User: How can an antibody grip a surface made largely of loops, where acidic and polar side chains mingle with exposed aromatic rings? The target is the divalent-cation tolerance protein CutA from a Candidatus Saccharibacteria bacterium.

Target sequence: MRKLCYLTLTCDDSEKEVIANALLEKHLIVCAKFLPVNAMYWWQGSIANENEVMLFMESADDLFEEIERELKKIHSYDTFVLTQIAINNINEDARKWMEGELKTGEQ

Starting antibody Fv: VH: EVQLQQPGPVLVKPGASVRMSCKASGYTFTNGNINWVKQSHGKSLEWIGIIKTDGAGTKYNQKFKGKATLTVDTSSSTAYMELNSLTSEDSAVYYCTRGDNRRVSAKRLVYWGQGTSVTVSS VL: DVVLTQTPLSLPVNIGDQASISCKSTKSLLGITGNKYLDWYLQKPGQSPQLLIYLASKRASGVPDRFSGSGSGTDFTLKISRVEAEDLGVYYCFQTYYGRTFGSGTKLEIK

Predicted starting complex, target first:
């Protein structure tokens, strides 16, 4: 049984749809939700405060490296943060939908 | 101090190609992407494209796909733009520019070269 | 495609006057985070453009407080409270929400 996950990625608001479309078109994710966030983070010795969008995406564990490679081509940040959160349980109809839409895994 | 150095004016013939440089200093070159901007007749400004100086890729304004080619040489901290098949419409000042050094949002254009004037005449 | 239309195209002023420049976008530049993706640049005679205002209202480093930006959605304004000789040149708005597009330009010049 394929290991399904959420992926999180922060990006600039102006790029959220470009990123989501690039990943959806390659069937690397099945869904992207856009959550506006205010972020504080360390950068070059001080604390920055910026507004961003968090993409909350539905995918599979085996696609992580390909997704990272695609994001390197299009993401504008100097350093972006892509995280994987395991889905321990999901309703059957959603699992069938996700497995049916996702690209077949590598290796 | 961040600086972007561009060559002086060039005169070229129609149909030819020209390659202009943008030499960066005052920062780690691979940390700062380089944008190119065209200014026709000292008035209208057009964004041409951006090149990721770490080798990850380029993005072009659709209008300039096939006309402009962006490259970098990391060993010399230099970005290049080549314009091909020159016509009188390509006569303009061409700027290289880069955003601020922040993790979030690199689209504002903070540091500018002085521009290279290209004149296409027979 | 997004078009930015600036008015007026030419703005004659006396030194010490207030000046106001409009930039109108064919699409909203207000993002879901509340950021407003409209910047302002000044190009002084013989110089490269320089950033004045970013995200509609934030002044770039070193920009005097006589410059202020405002607006949201499709309508944006740059104001200069007291024009000085060094403020003369061409002002461009620039949107960064739908790719990257410059406005048509407004020339600030002595009356």
């Amino acid at each position: 049984m394929r290991k399904l996950c959420y992926l999180t990625l922060t990006c600039d608001d102006s790029e959220k749809e470009v990123i989501a479309n690039a990943l959806l078109e390659k069937h690397l994710i099945v869904c992207a939700k856009f959550l506006p966030v205010n972020a504080m983070y360390w950068w070059q010795g001080s604390i920055a405060n910026e507004n961003e969008v968090m993409l909350f995406m539905e995918s599979a564990d085996d696609l992580f490296e390909e997704i990272e490679r695609e994001l390197k081509k299009i993401h504008s940040y100097d350093t972006f943060v892509l995280t994987q959160i395991a889905i321990n349980n999901i309703n059957e109809d959603a699992r069938k939908w996700m497995e049916g839409e996702l690209k077949t895994g590598e290796q | 101090e961040v600086q972007l150095q561009q060559p002086g004016p060039v005169l070229v013939k129609p149909g030819a190609s020209v390659r202009m440089s943008c030499k960066a200093s005052g920062y780690t070159f691979t940390n700062g992407n380089i944008n190119w901007v065209k200014q026709s007749h000292g008035k209208s400004l057009e964004w041409i494209g951006i090149i990721k100086t770490d080798g990850a890729g380029t993005k072009y304004n659709q209008k300039f796909k096939g006309k402009a080619t962006l490259t970098v040489d990391t060993s010399s901290s230099t970005a290049y733009m080549e314009l091909n098949s020159l016509t009188s419409e390509d006569s303009a000042v061409y700027y290289c520019t880069r955003g601020d050094n922040r993790r979030v949002s690199a689209k504002r254009l903070v540091y500018w070269g002085q521009g290279t004037s290209v004149t296409v005449s027979s | 495609d997004v078009v930015l239309t600036q008015t007026p195209l030419s703005l004659p002023v006396n030194i010490g006057d207030q000046a106001s420049i409009s930039c109108k976008s064919t699409k909203s530049l207000l993002g879901i985070t509340g950021n407003k993706y409209l910047d302002w640049y000044l190009q002084k005679p013989g110089q490269s453009p320089q950033l004045l205002i970013y995200l509609a209202s934030k002044r770039a480093s070193g920009v005097p407080d006589r410059f202020s930006g405002s607006g949201s959605g499709t309508d944006f304004t740059l104001k200069i409270s007291r024009v000085e000789a060094e403020d003369l040149g061409v002002y461009y708005c620039f949107q960064t929400y739908y790719g990257r597009t410059f406005g048509s330009g407004t020339k600030l010049e002595i009356k």

Advisor: It has to replace the water around those polar groups with suitable partners while fitting against the rings. All structures and binding effects here are computed, not measured. Numbering is sequential along each chain. Antibody residues carry HC (heavy chain) or LC (light chain), and unlabelled residues are the target's. Each trial is compared with the parent sequence, the best design so far.

User: The first trial is HC R102->K/HC K107->S/LC Y97->S. HC R102 grazes W43, E50 and D78. HC K107 hydrogen-bonds to S14 and forms a salt bridge with E15. LC Y97 hydrogen-bonds to D13 and K16 and rests against D13 and S14. What happens?

Advisor: Predicted binding is weaker. HC K102 makes backbone hydrogen bonds with D78 and T79, but neither serine holds a firm contact. They are probably too short to replace what is removed.

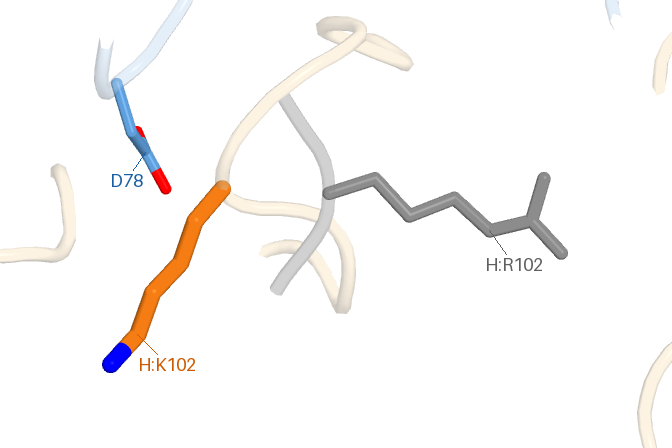
HC R102->K near D78, with the old binder laid onto the new pose, the old side chain gray, the new orange and the target blue. The close-ups each come from a single predicted structure, whose polar contacts are dashed; the description keeps to bonds found in a majority of the models.

User: What about HC N31->D/HC K107->H? HC N31 only brushes D78, while HC K107 holds S14 and E15.

Advisor: The predicted loss is large, and no reliable pose emerges. Aspartate may repel D78, and a mostly neutral histidine is probably a poor partner for E15.

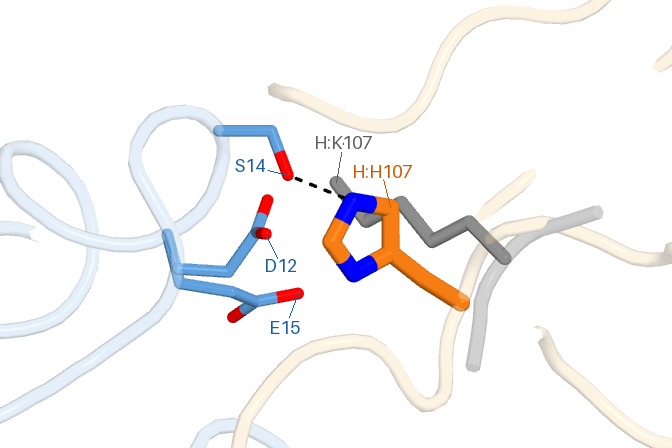
HC K107->H with D12, S14 and E15.

User: Next is HC K52->N/LC T33->K. HC K52 hydrogen-bonds to the H75 backbone. LC T33 bonds through its backbone to D13 and N51 and nestles against P36, N51 and E52.

Advisor: This scores far below the parent sequence, with no dependable placement. Lysine may crowd the threonine's niche, or asparagine may fall short of H75.

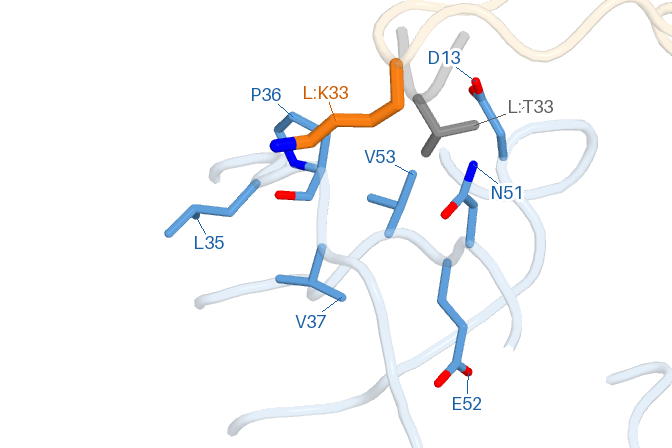
LC T33->K, laid onto the earlier pose, near D13, P36, N51 and E52.

User: And HC R103->M/LC Y97->K? HC R103 lies against Y41 and W43 and pairs with E52, and LC Y97 holds D13 and K16.

Advisor: The predicted effect is strongly negative, leaving the pose uncertain. Methionine cannot form the salt bridge and lysine may repel K16, so either could be responsible.

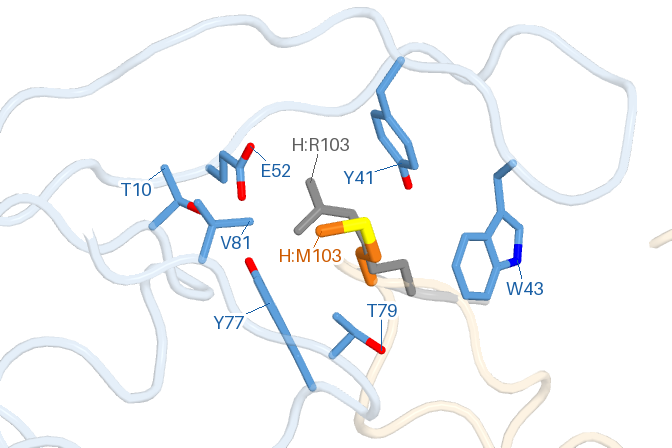
HC R103->M among Y41, W43, E52 and Y77.

User: How does HC V104->T/HC S105->L/HC A106->R fare? HC V104 touches Y41, E50, E52 and Y77. HC S105 skims D12 and Y77, and HC A106 skims S76.

Advisor: It scores about level, so the parent sequence stays. HC T104 hydrogen-bonds to E50, HC L105 finds no lasting partner, and HC R106 reaches D78 and the S76 backbone. However, HC R103 loses W43 and HC K107 loses E15, which may cancel the benefit.

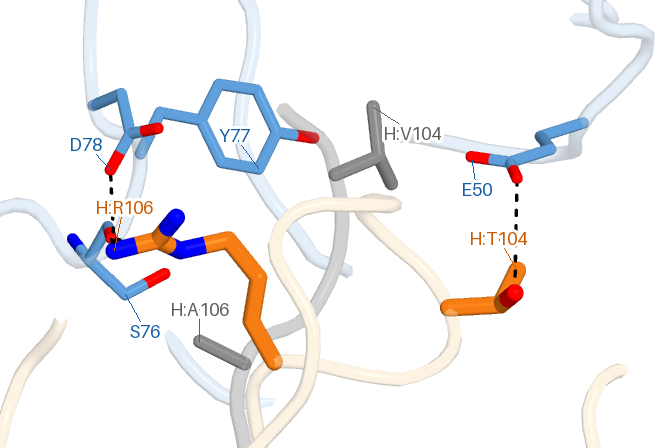
HC V104->T and HC A106->R near E50, S76, Y77 and D78, with the old binder laid onto the new pose.

User: Consider HC N31->I/HC N101->D/HC R102->S. All the old residues graze D78; HC N101 and HC R102 also brush W43, and the latter E50.

Advisor: This is a predicted gain and becomes the parent sequence. The HC D101 backbone hydrogen-bonds to W43, while the other new residues stay peripheral. HC V104 loses Y41, and HC K107 its salt bridge. The heavy-chain CDR3 loop may settle better, but no single edit can be credited.

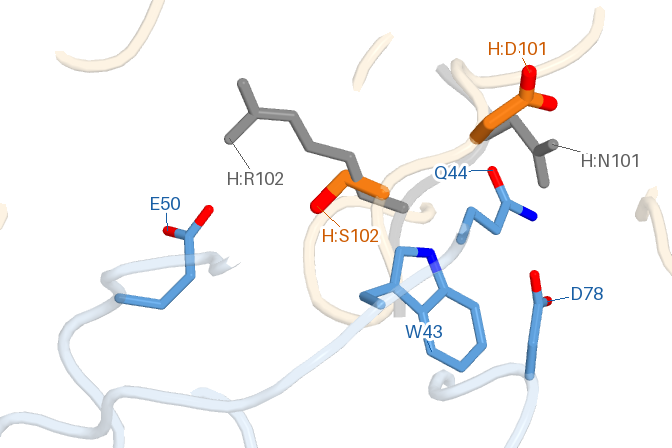
HC R102->S and HC N101->D near W43, Q44, E50 and D78.

User: What of HC V104->R/LC Y37->R? HC V104 now touches E50, E52 and Y77. LC Y37 hydrogen-bonds to D12 and leans on D12 and D13.

Advisor: Predicted binding weakens, although HC R104 forms a salt bridge with E52 and LC R37 with D12. These pairs may not repay the cost of confining long, charged side chains away from water.

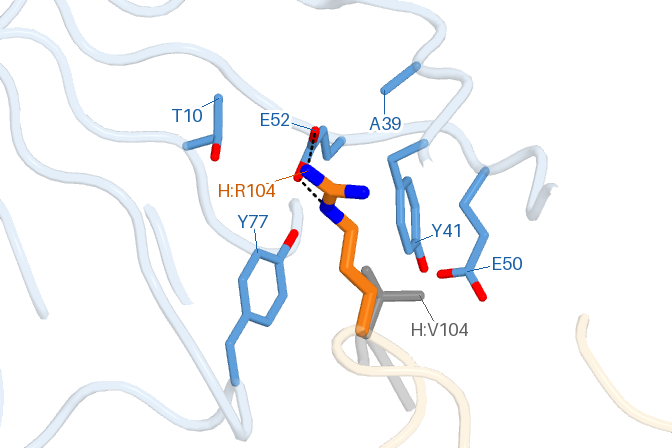
HC V104->R near Y41, E50, E52 and Y77.

User: Then comes HC R103->W/LC Y97->Q. HC R103 now touches Y77 and the T79 backbone as well as Y41, W43 and E52. LC Y97 still holds D13 and K16.

Advisor: A large predicted loss follows, without a trustworthy pose. Tryptophan, like methionine, lacks a charge for E52, and glutamine lacks tyrosine's ring. Both positions again change together, so their effects cannot be separated.

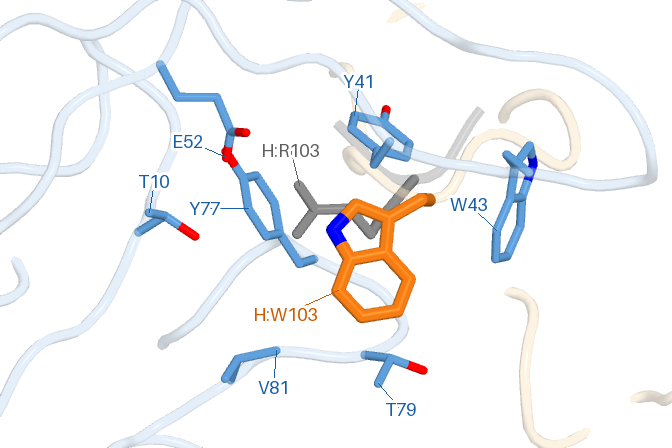
HC R103->W among Y41, W43, E52, Y77 and T79.

User: And HC S102->N/LC N35->D/LC T96->V? HC S102 brushes W43 and E50, LC N35 hydrogen-bonds to N51, and LC T96 grazes S14.

Advisor: The predicted effect is about neutral, and the edits are dropped. HC N102 hydrogen-bonds to Y41 and E50, LC D35 keeps the N51 bond, and the LC V96 backbone bonds to S14. The new bonds may merely replace bonds to water.

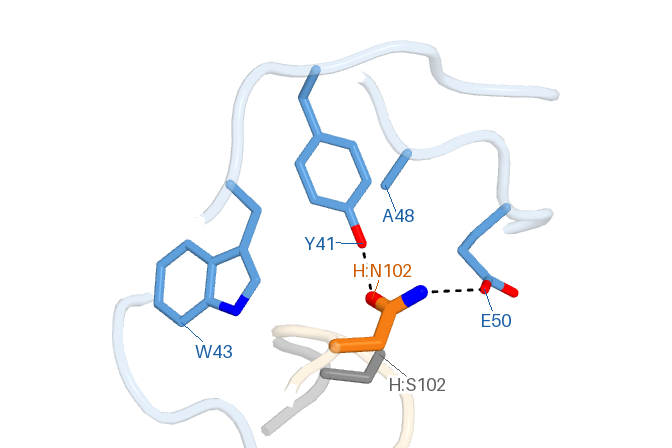
HC S102->N near Y41, W43 and E50.

User: What does HC N33->Q/HC A106->R do? Both old residues lie at the fringe of S76.

Advisor: It scores above the parent sequence and replaces it. HC Q33 hydrogen-bonds to the S76 backbone, and HC R106 forms a salt bridge with D78. Nearby, HC G32 bonds to D78 and HC K52 to the K72 backbone. Longer side chains seem to close a gap, though the arginine brought no net gain alongside different edits earlier.

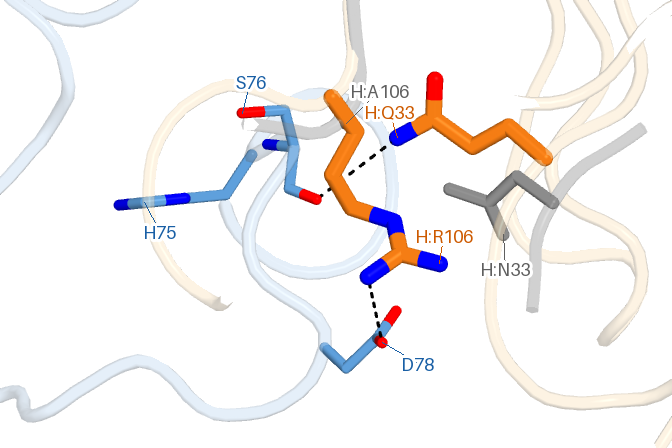
HC A106->R and HC N33->Q with H75, S76 and D78.

User: Next is HC K52->W/HC D101->N/LC T33->K. HC K52 bonds to the K72 and H75 backbones, HC D101 to W43, and LC T33 sits among D13, P36, N51 and E52.

Advisor: Predicted binding is much weaker, and the placement is unresolved. As before, crowding at LC 33 or losing the HC K52 amine could explain it, and the HC 101 reversal may contribute.

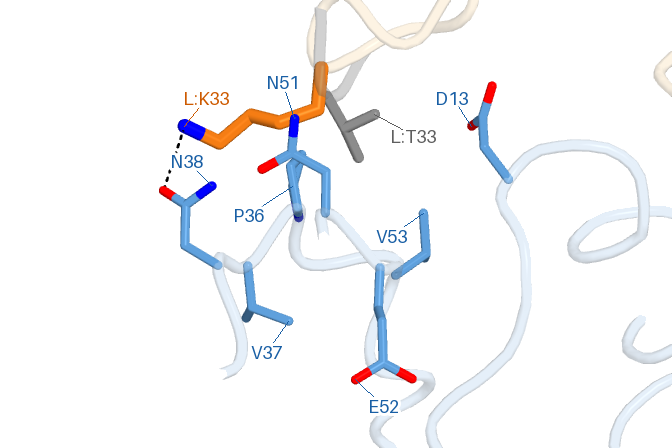
LC T33->K near D13, P36, N51 and E52.

User: What about LC Y37->W alone? The tyrosine hydrogen-bonds to D12 and touches D12, D13 and S14.

Advisor: The predicted effect is negative. Tryptophan still touches D12 and D13 but lacks the hydrogen bond, and LC T33 loses its backbone bond to N51. The larger ring may disturb this light-chain loop.

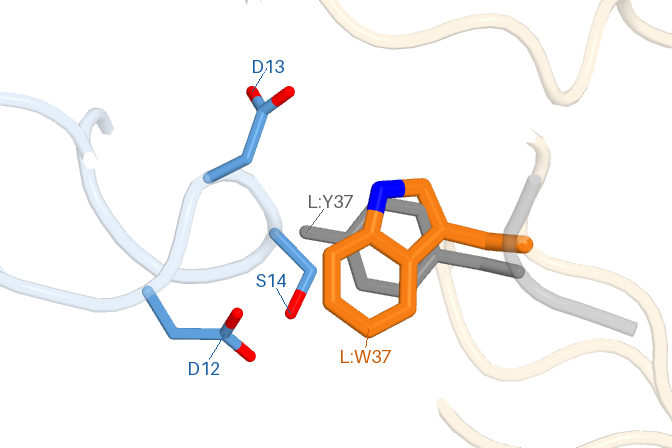
LC Y37->W beside D12, D13 and S14.

User: And LC Y37->D, replacing that same tyrosine on D12, D13 and S14?

Advisor: Predicted binding is essentially unchanged, so tyrosine stays. LC D37 sits near the like-charged D12, while HC K59 picks up E15 and the I74 backbone, perhaps compensating. The tyrosine's hydrogen bond therefore seems dispensable, and added bulk may matter more than charge here.

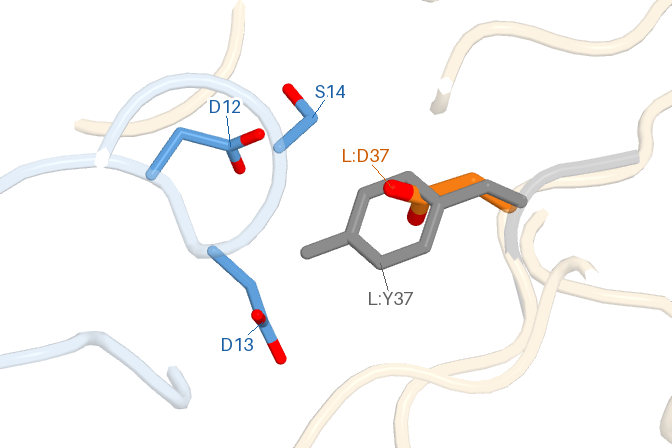
LC Y37->D beside D12, D13 and S14.

User: How about HC D54->G/HC R106->N/LC Y97->D? HC D54 has no stable contact, HC R106 pairs with D78, and LC Y97 holds D13 and K16.

Advisor: The result is a large predicted loss. HC G54 remains unengaged, HC N106 bonds to the S76 backbone, and LC D97 only skims S14. Giving up both the D78 salt bridge and the tyrosine's contacts is the likely cause.

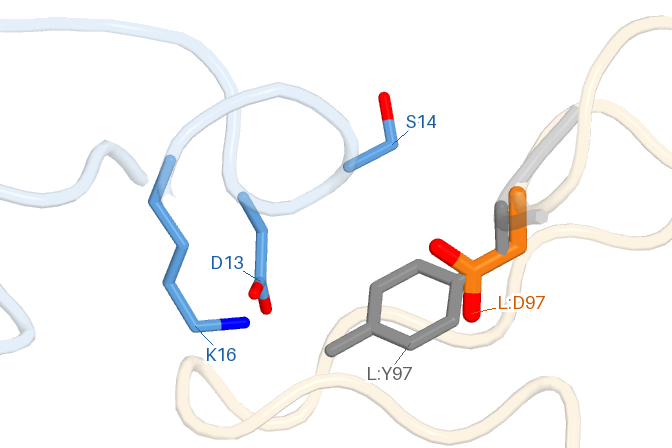
LC Y97->D near D13, S14 and K16.

User: What does HC R106->K do, given that arginine's salt bridge with D78?

Advisor: Predicted binding is stronger, and the edit is kept. Lysine retains the salt bridge and rests on S76, while HC R103 gains T79 packing and a backbone bond with D78. Despite some lost contacts, including the HC G32 bond, the slimmer cation probably fits better.

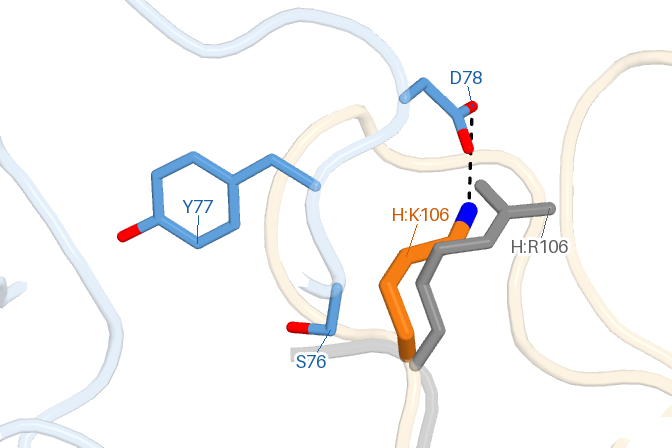
HC R106->K with S76, Y77 and D78.

User: Which design is best overall, and what does this target want?

Advisor: The best carries HC N31->I/HC N33->Q/HC N101->D/HC R102->S/HC A106->K and an unchanged light chain. Its predicted binding is far stronger than the start's, and its modelled interface is moderately confident.

Final sequence: VH: EVQLQQPGPVLVKPGASVRMSCKASGYTFTIGQINWVKQSHGKSLEWIGIIKTDGAGTKYNQKFKGKATLTVDTSSSTAYMELNSLTSEDSAVYYCTRGDDSRVSKKRLVYWGQGTSVTVSS VL: DVVLTQTPLSLPVNIGDQASISCKSTKSLLGITGNKYLDWYLQKPGQSPQLLIYLASKRASGVPDRFSGSGSGTDFTLKISRVEAEDLGVYYCFQTYYGRTFGSGTKLEIK

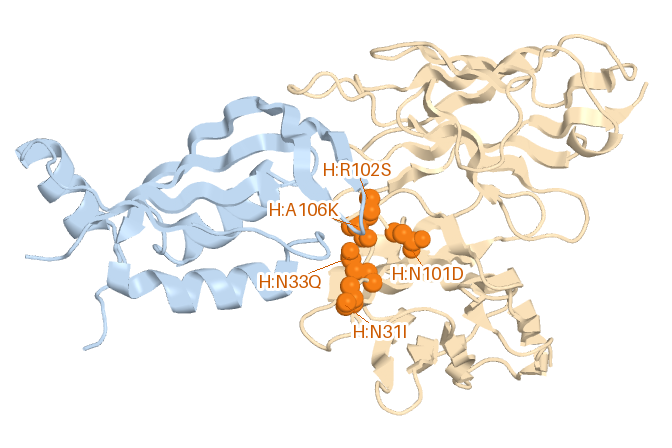
The final complex, with the target pale blue, the binder pale orange and side chains that differ from the start as orange spheres.

The predictions favor a cation at HC 106 for D78, with lysine over arginine as the only isolated improvement. They also favor glutamine at HC 33 for the S76 backbone, and the combination of HC I31, HC D101 and HC S102 along D78 and W43.

They favor keeping HC R103 between the aromatic rings and E52, HC K52 for the K72 and H75 backbones, HC K107 at S14 and E15, a compact LC T33 by P36 and N51, and the ring and hydroxyl of LC Y97 at D13 and K16. These were only edited in combinations, so their individual importance is inferred.

The predictions argue against tryptophan at LC 37, and against adding positive charge simply because an acid is near, as with arginines at HC 104 and LC 37 together. A charge seems to help only where its side chain also fits.